# Substitutions in a minibinder against a BrnT family toxin

The surface covered on this BrnT family toxin from Komarekiella delphini-convector had three parts: an exposed strand edge, a leucine beside an arginine-rich turn, and a C-terminal helix with a hydrophobic face and a basic end. The 86-residue minibinder met them with its N-terminal strand and its first and third helices.

Target sequence: MRFTWDENKRQLNLGKHGFDFVDASQVFEGVTFTFEDERYAYGEQRFITLELLRRRVVVIAHTEVGDEIRVISMREGTKREQIIFFQSLSN

Starting binder: MKIRNKKLTEEKIEEIKEVLAENLEELKKDIEKNKDVSEKNKYLLELLEKEYEKIKKGNDESAFKTYIIIYKIIFDMLEKIKKSNQ

Predicted starting complex, target first:
Amino acid sequence: MRFTWDENKRQLNLGKHGFDFVDASQVFEGVTFTFEDERYAYGEQRFITLELLRRRVVVIAHTEVGDEIRVISMREGTKREQIIFFQSLSN
Amino acid sequence: MKIRNKKLTEEKIEEIKEVLAENLEELKKDIEKNKDVSEKNKYLLELLEKEYEKIKKGNDESAFKTYIIIYKIIFDMLEKIKKSNQ
């Protein structure tokens, strides 16, 4: 897999949420729960991935086309999103 | 929906236990702020703590499943109360 992103978005996300897009590769190496994000008409297929990173449940918004993952945002999951992730592990 | 099929490492299992502990402590604080919720959920909270101790001692998959179920029940009650108090 190759990881790409907009550098300005990386800097904004790091400042706002404290997560650096460069760590996305570590997230995708672990046990992930991924679903399609259909909340909006983005004009492209977007996904949400839930996983652990450094003792936090993180939420990554991204695209996936071929072997390329473009990272859009990274943040800590809400308690409801953490419940979703933990439920995915228990099944 | 996709779940990437990879095994949990011991390191990841320990990280999960830590997140569950933090979530449990935050839930207890939220319960203490609302006396009505505290009374209704006293038994459920005791069960949740019991299941967490099982998880802490080992890789108890049954205790993990039960913990998540009870946690969600209490969490949903707290969310309903917050919503009704807005």

All complexes were modelled and all outcomes predicted from them, with nothing measured. Residues below belong to the binder unless marked as the target's.

## 1. R4V and E22R

With R4V and E22R in place, the binder was predicted to outperform the starting design. Arg4 had only grazed the target strand, and Val4 made no lasting contact. In helix 1, Arg22 replaced an unengaged glutamate, hydrogen-bonded to the backbone of target Arg55 and lay against target Arg56. That bond may have outweighed the like charges. Both substitutions were carried forward.

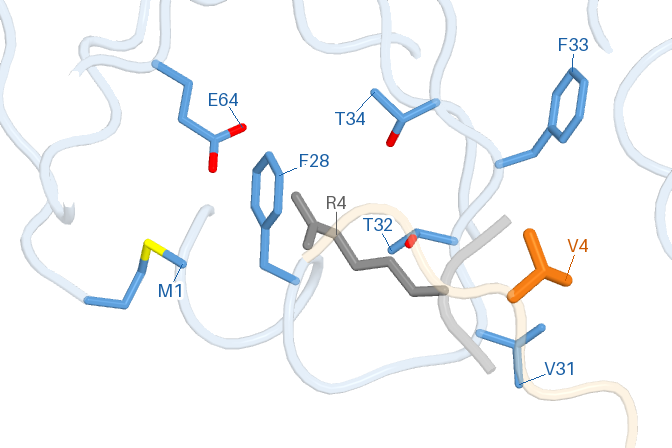
R4V near target Val31 and Thr32, with the old side chain gray, the new one orange and target residues blue. Here and below, any dashes link polar atoms that lie close in one sampled model; the discussion ignores those that don't recur across predictions.

## 2. R22M and N23M

Applied to the running best, R22M and N23M disfavored predicted binding. Met22 lost the bond to the backbone of target Arg55. Asn23 had touched target Lys79 and hydrogen-bonded to target Gln82, whereas Met23 rested on target Gln82 and Phe86. The new nonpolar contact apparently did not cover the losses.

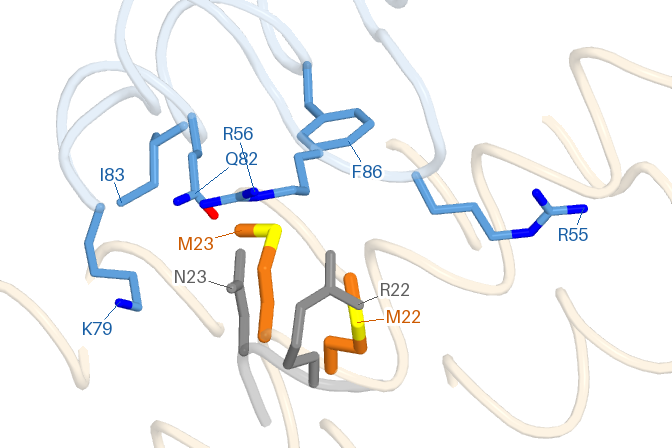
R22M and N23M beside target Arg55, Gln82 and Phe86.

## 3. K2E and R22Q

Predicted binding with K2E and R22Q worsened. Neither residue at strand position 2 held a stable contact here. Gln22, shorter than arginine, only brushed target Arg55 and left target Arg56, making position 22 the likelier cause.

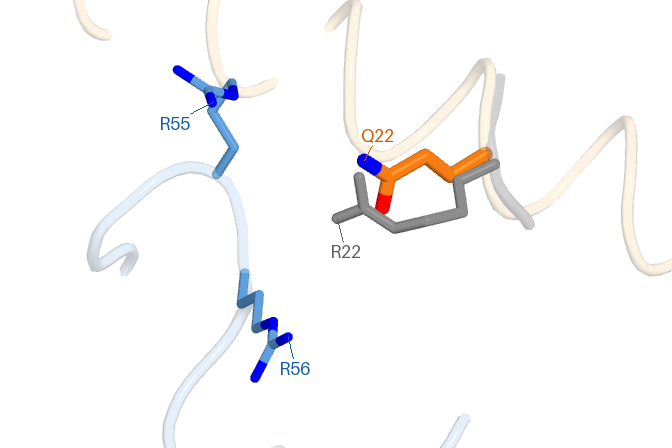
R22Q beside target Arg55 and Arg56.

## 4. I3R, S38T and I68V

With I3R, S38T and I68V in place, the binder outperformed the running best in prediction. Where Ile3 had scarcely engaged, Arg3 paired backbones with target Thr34 and formed a salt bridge with target Glu64. Met1 and Asn5 gained bonds to the target backbone, suggesting more extensive strand pairing. In helix 3, Val68 kept contact with target Phe86 and added target Gln87, while position 38 stayed off the interface. All three were kept.

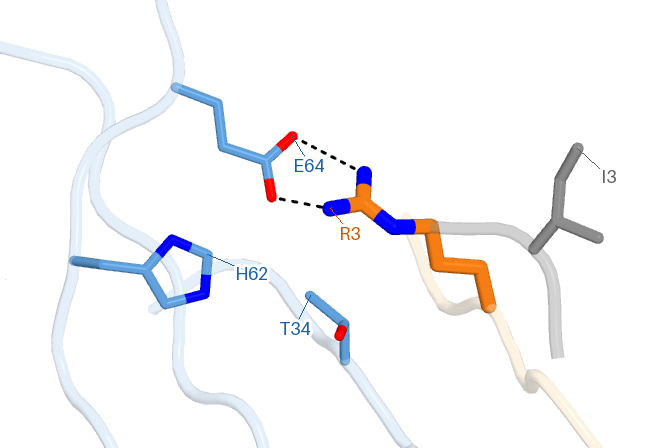
I3R near target Thr34 and Glu64, with the old binder laid onto the new pose.

## 5. I16V and D76N

Applied to the running best, I16V and D76N were computed to disfavor binding. The shorter Val16 in helix 1 still reached target Phe86 but no longer target Leu52. In helix 3, Asn76 reduced a salt bridge with target Arg80 to a hydrogen bond. Either loss could have contributed.

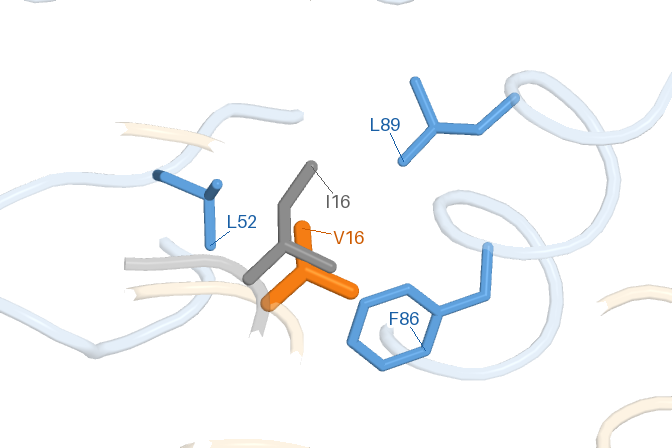
I16V among target Leu52, Phe86 and Leu89.

## 6. K2F and F64W

Modelled binding with K2F and F64W worsened sharply. Phe2 added target Phe35 to the existing contact with target Phe33. In helix 3, however, Phe64 had spanned target Phe86, Leu89 and Ser90, and Trp64 retained only the leucine. The larger ring probably fitted this face poorly.

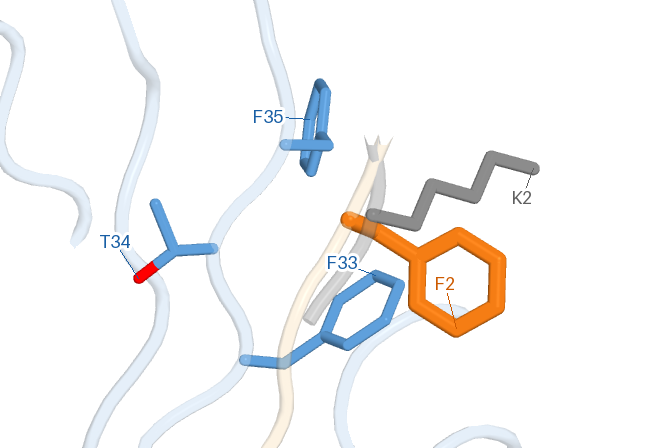
K2F beside target Phe33 and Phe35.

## 7. N23M, K42F and E61P

With N23M, K42F and E61P in place, the binder roughly matched the running best in prediction, and none was kept. Met23 again traded polar bonding for contact with target Gln82 and Phe86, while positions 42 and 61 remained unengaged. This suggested that losing Arg22 had been the main cost in variant 2.

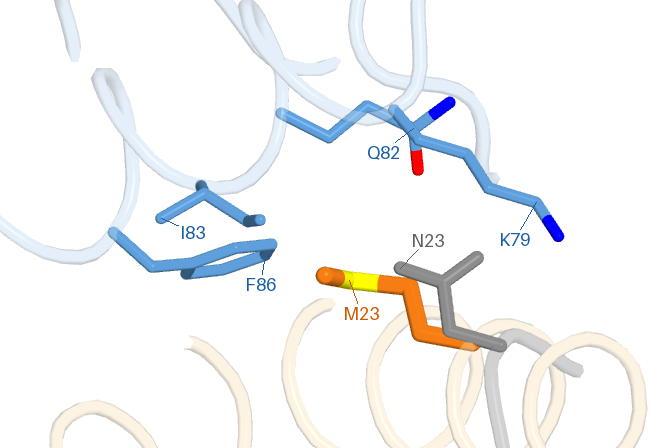
N23M near target Lys79, Gln82 and Phe86.

## 8. L8A and F75L

Applied to the running best, L8A and F75L disfavored modelled binding. In the loop after the strand, Ala8 hardly reached target Val31, which Leu8 had covered. In helix 3, Leu75 stayed against target Lys79 and Arg80 but lost target Ile83. Both smaller side chains presumably buried less hydrophobic surface.

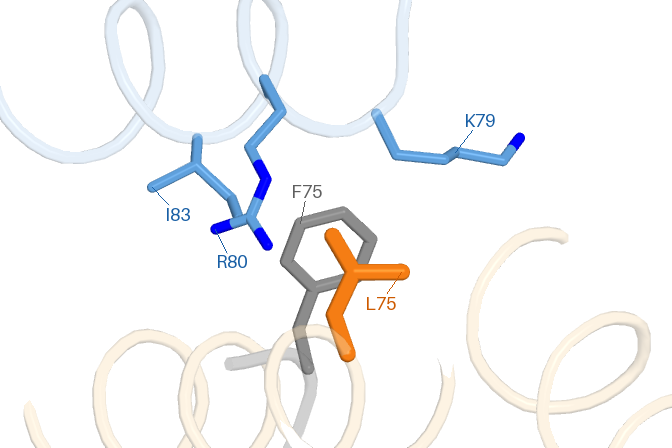
F75L beside target Lys79, Arg80 and Ile83.

## 9. K6N, I16W and E79D

Predicted binding with K6N, I16W and E79D became far worse. Lys6 had reached from the strand to the backbones of target Leu89 and Asn91, and Asn6 lost both bonds. Trp16 still touched target Leu52 and Phe86, but Glu15 came off target Arg55, perhaps because the bulky ring shifted helix 1. A new salt bridge from Asp79 to target Arg80 did not compensate.

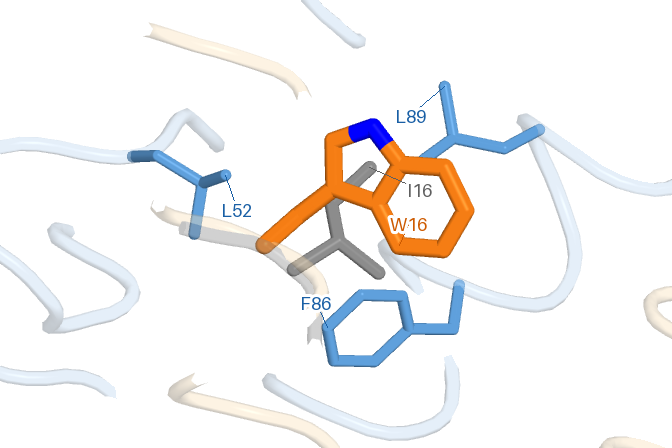
I16W among target Leu52, Phe86 and Leu89.

## 10. K7Y and F64H

With K7Y and F64H in place, the binder was predicted to fall far below the running best. It could not be placed reliably, so its contacts were unknown. Lys7 in the loop had made only glancing contact, so the more plausible cause was a polar histidine facing target Phe86 and Leu89.

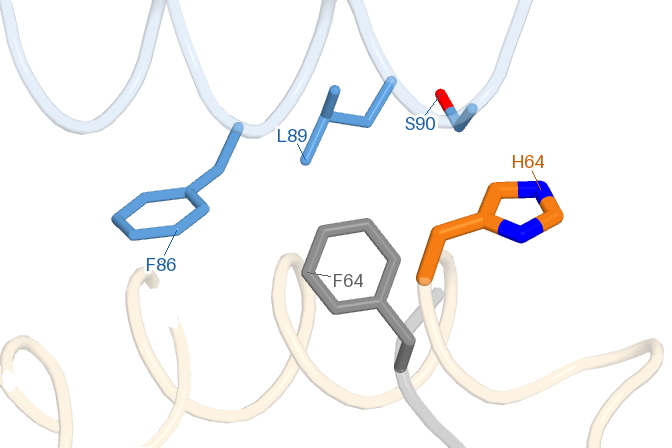
F64H with target Phe86, Leu89 and Ser90.

## 11. K6Y, Y71L and K72L

Applied to the running best, K6Y, Y71L and K72L strongly disfavored predicted binding. Lys6 had bonded to the target's C-terminal backbone, and Tyr71 and Lys72 in helix 3 had both rested on target Ile83. No dependable arrangement of the complex emerged to show which change mattered.

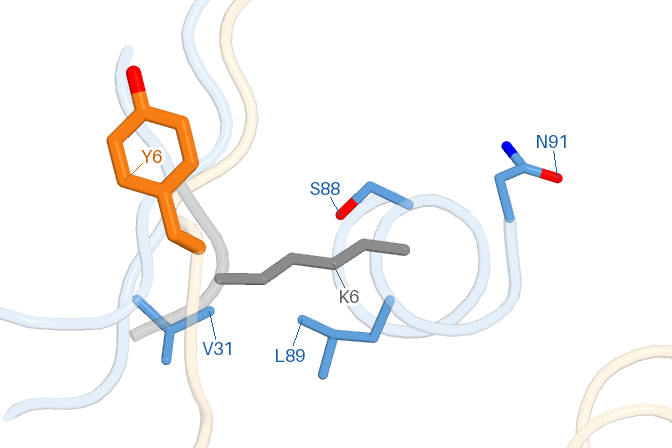
K6Y with target Val31, Leu89 and Asn91.

## 12. K7M, R22Y and F75I

Computed binding with K7M, R22Y and F75I worsened greatly. Met7 remained marginal, Tyr22 lost the bond to target Arg55, and Ile75 kept target Lys79 and Ile83 but left target Arg80. Glu26 also lost its salt bridge to target Lys79, so the damage seemed spread over both contacting helices.

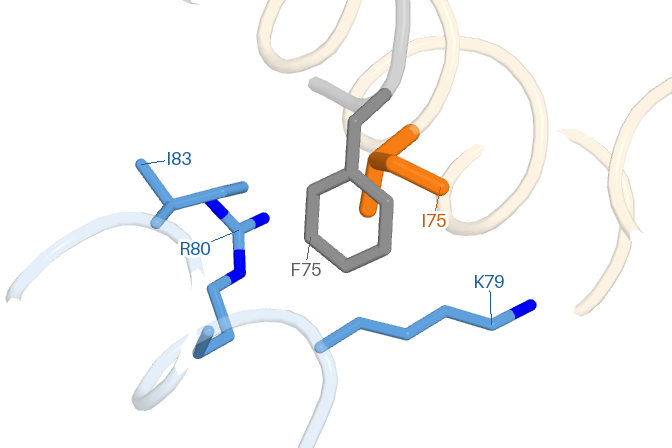
F75I beside target Lys79, Arg80 and Ile83.

## 13. K2E, R22E and E61K

With K2E, R22E and E61K in place, the modelled binder underperformed the running best. Glu2 preserved contact with target Phe33, and position 61 still had none. Glu22 lost the bond to the backbone of target Arg55, suggesting that a long hydrogen-bond donor mattered more here than opposite charge.

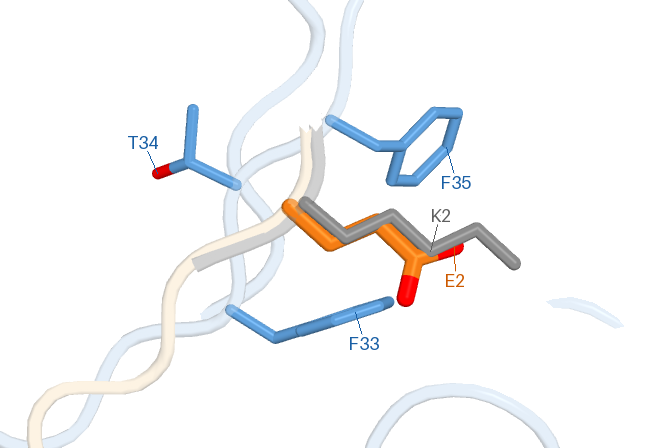
K2E near target Phe33, Thr34 and Phe35.

## 14. N5H and N23I

Applied to the running best, N5H and N23I heavily disfavored computed binding. His5 kept backbone pairing with target Thr32 but lost the bond to target Gly30, and neighbouring Lys6 released the target's C-terminus. The branched Ile23 lost the bond to target Gln82 without the packing methionine had supplied. Both changes may have hurt.

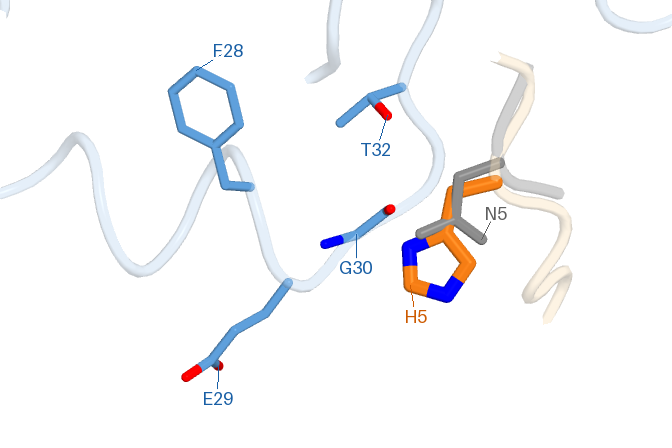
N5H near target Gly30 and Thr32.

## 15. N5T, L8E and E18D

Predicted binding with N5T, L8E and E18D dropped steeply. Thr5 touched target Val31 but lost the bonds to target Gly30 and Thr32, while the charged Glu8 left target Val31. Met1 and Arg3 also lost their backbone pairing, consistent with a loosened strand. In helix 1, Asp18 preserved the salt bridge with target Arg55.

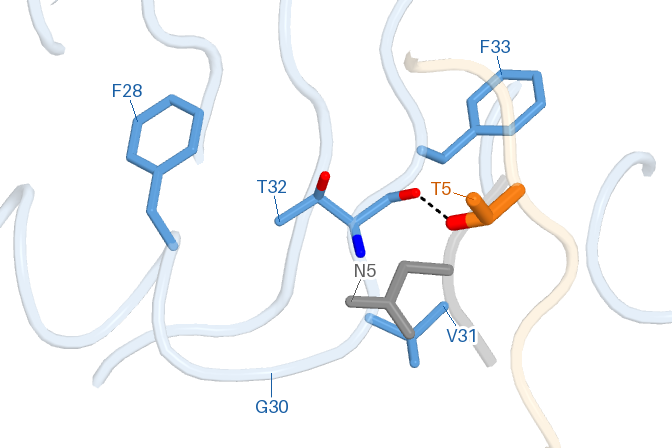
N5T beside target Gly30, Val31 and Thr32.

## 16. K7N and L8M

With K7N and L8M in place, the binder was predicted to outperform the running best. Unlike the loosely placed lysine, Asn7 bonded to the backbone of target Glu29 and paired backbones with target Gly30. Met8 maintained hydrophobic contact with target Val31. The gain plausibly came from extending the strand's hydrogen bonds into the loop, though neither substitution was tested alone. Both were carried forward.

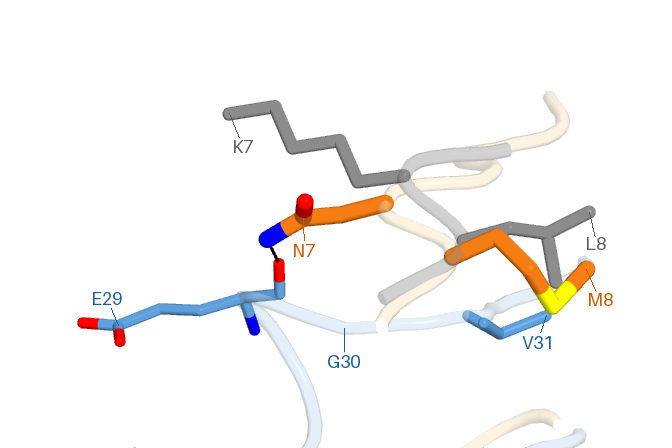
K7N and L8M beside target Glu29, Gly30 and Val31.

## 17. N5T, Y71E and F75H

Applied to the running best, N5T, Y71E and F75H strongly disfavored modelled binding. Thr5 bonded to target Thr32 but again missed target Gly30. Glu71 and His75 both touched target Ile83, probably covering it less favorably than the original rings. His75 also lost target Lys79 and Arg80, and the Asp76 salt bridge disappeared.

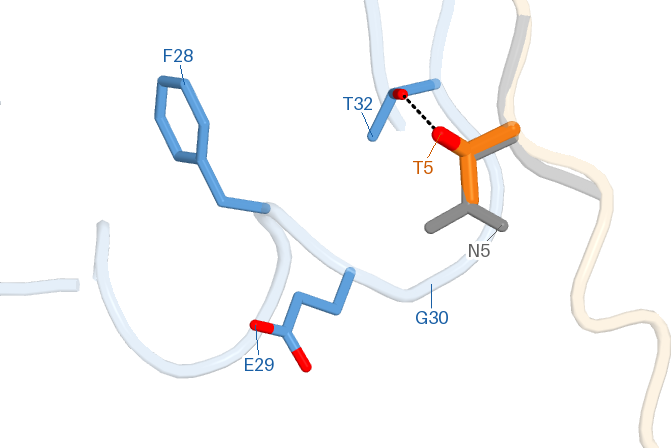
N5T near target Glu29, Gly30 and Thr32.

## 18. R3T, M8F and Y71M

Predicted binding with R3T, M8F and Y71M was far weaker. Thr3 gave up pairing with target Thr34 and the salt bridge to target Glu64, and Met71 only skimmed target Ile83. Phe8 kept target Val31 and reached target Leu89, possibly displacing Lys6, which lost its hold there.

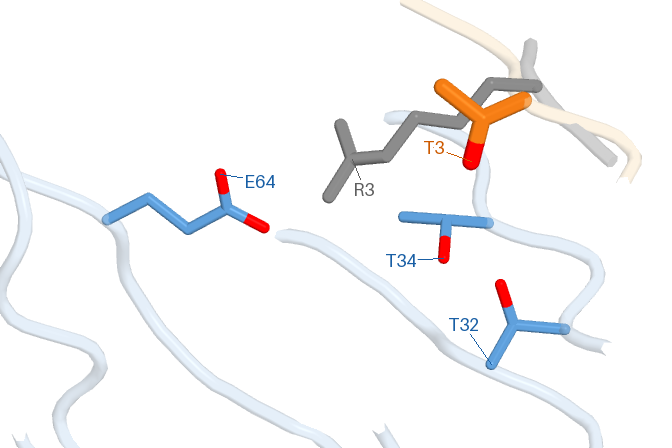
R3T near target Thr32, Thr34 and Glu64.

## 19. K2W and R3K

With K2W and R3K in place, the binder underperformed the running best in prediction. Trp2 left target Phe33, and Lys3 held neither target Thr34 nor target Glu64. Met1, Val4 and Asn5 lost contacts too. Either lysine could not stand in for arginine, or the bulky tryptophan may have unsettled the strand.

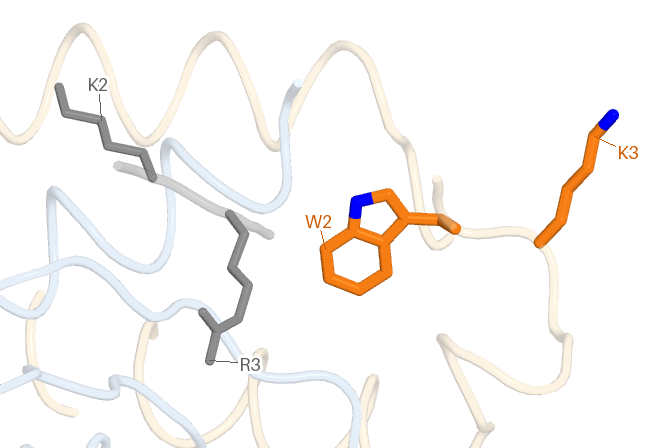
K2W and R3K, with the old binder laid onto the new pose.

## The final design and what the target favored

Variant 16 was the overall best, with predicted binding far better than at the start. It carried I3R, R4V, K7N, L8M, E22R, S38T and I68V.

Final binder: MKRVNKNMTEEKIEEIKEVLARNLEELKKDIEKNKDVTEKNKYLLELLEKEYEKIKKGNDESAFKTYVIIYKIIFDMLEKIKKSNQ

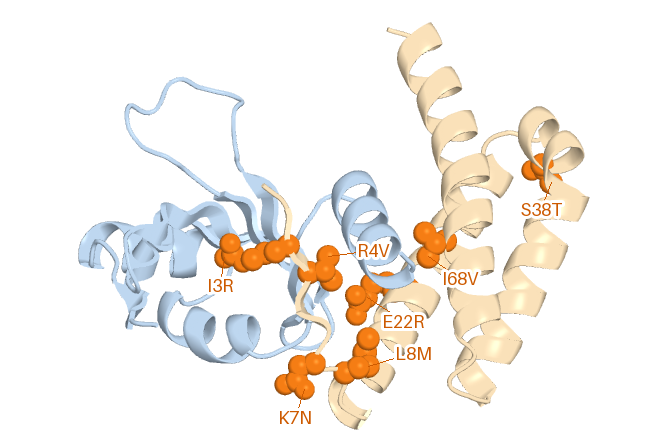
The final complex, with the target pale blue, the binder pale orange and side chains that differ from the start as orange spheres.

Because substitutions always came in groups, preferences at single positions remained inferences. Along the target's strand edge, the predictions favored extended hydrogen bonding, with Arg3 reaching target Glu64, asparagines at 5 and 7, and leucine or methionine at 8 over target Val31. Lys6 tied this strand to the target's C-terminal backbone.

In helix 1, they favored a mid-sized hydrophobe, Ile16, between target Leu52 and Phe86, and a long donor, Arg22, for the backbone of target Arg55. Position 23 appeared to accept asparagine or methionine. Against the target helix, they favored the aromatic Phe64, Tyr71 and Phe75, with the acidic Glu26 and Asp76 meeting target Lys79 and Arg80.

The predictions disfavored variants that replaced those aromatics, resized position 16, put a small or charged residue at 8, or removed the hydrogen-bonding side chains at 3, 5, 6 or 22.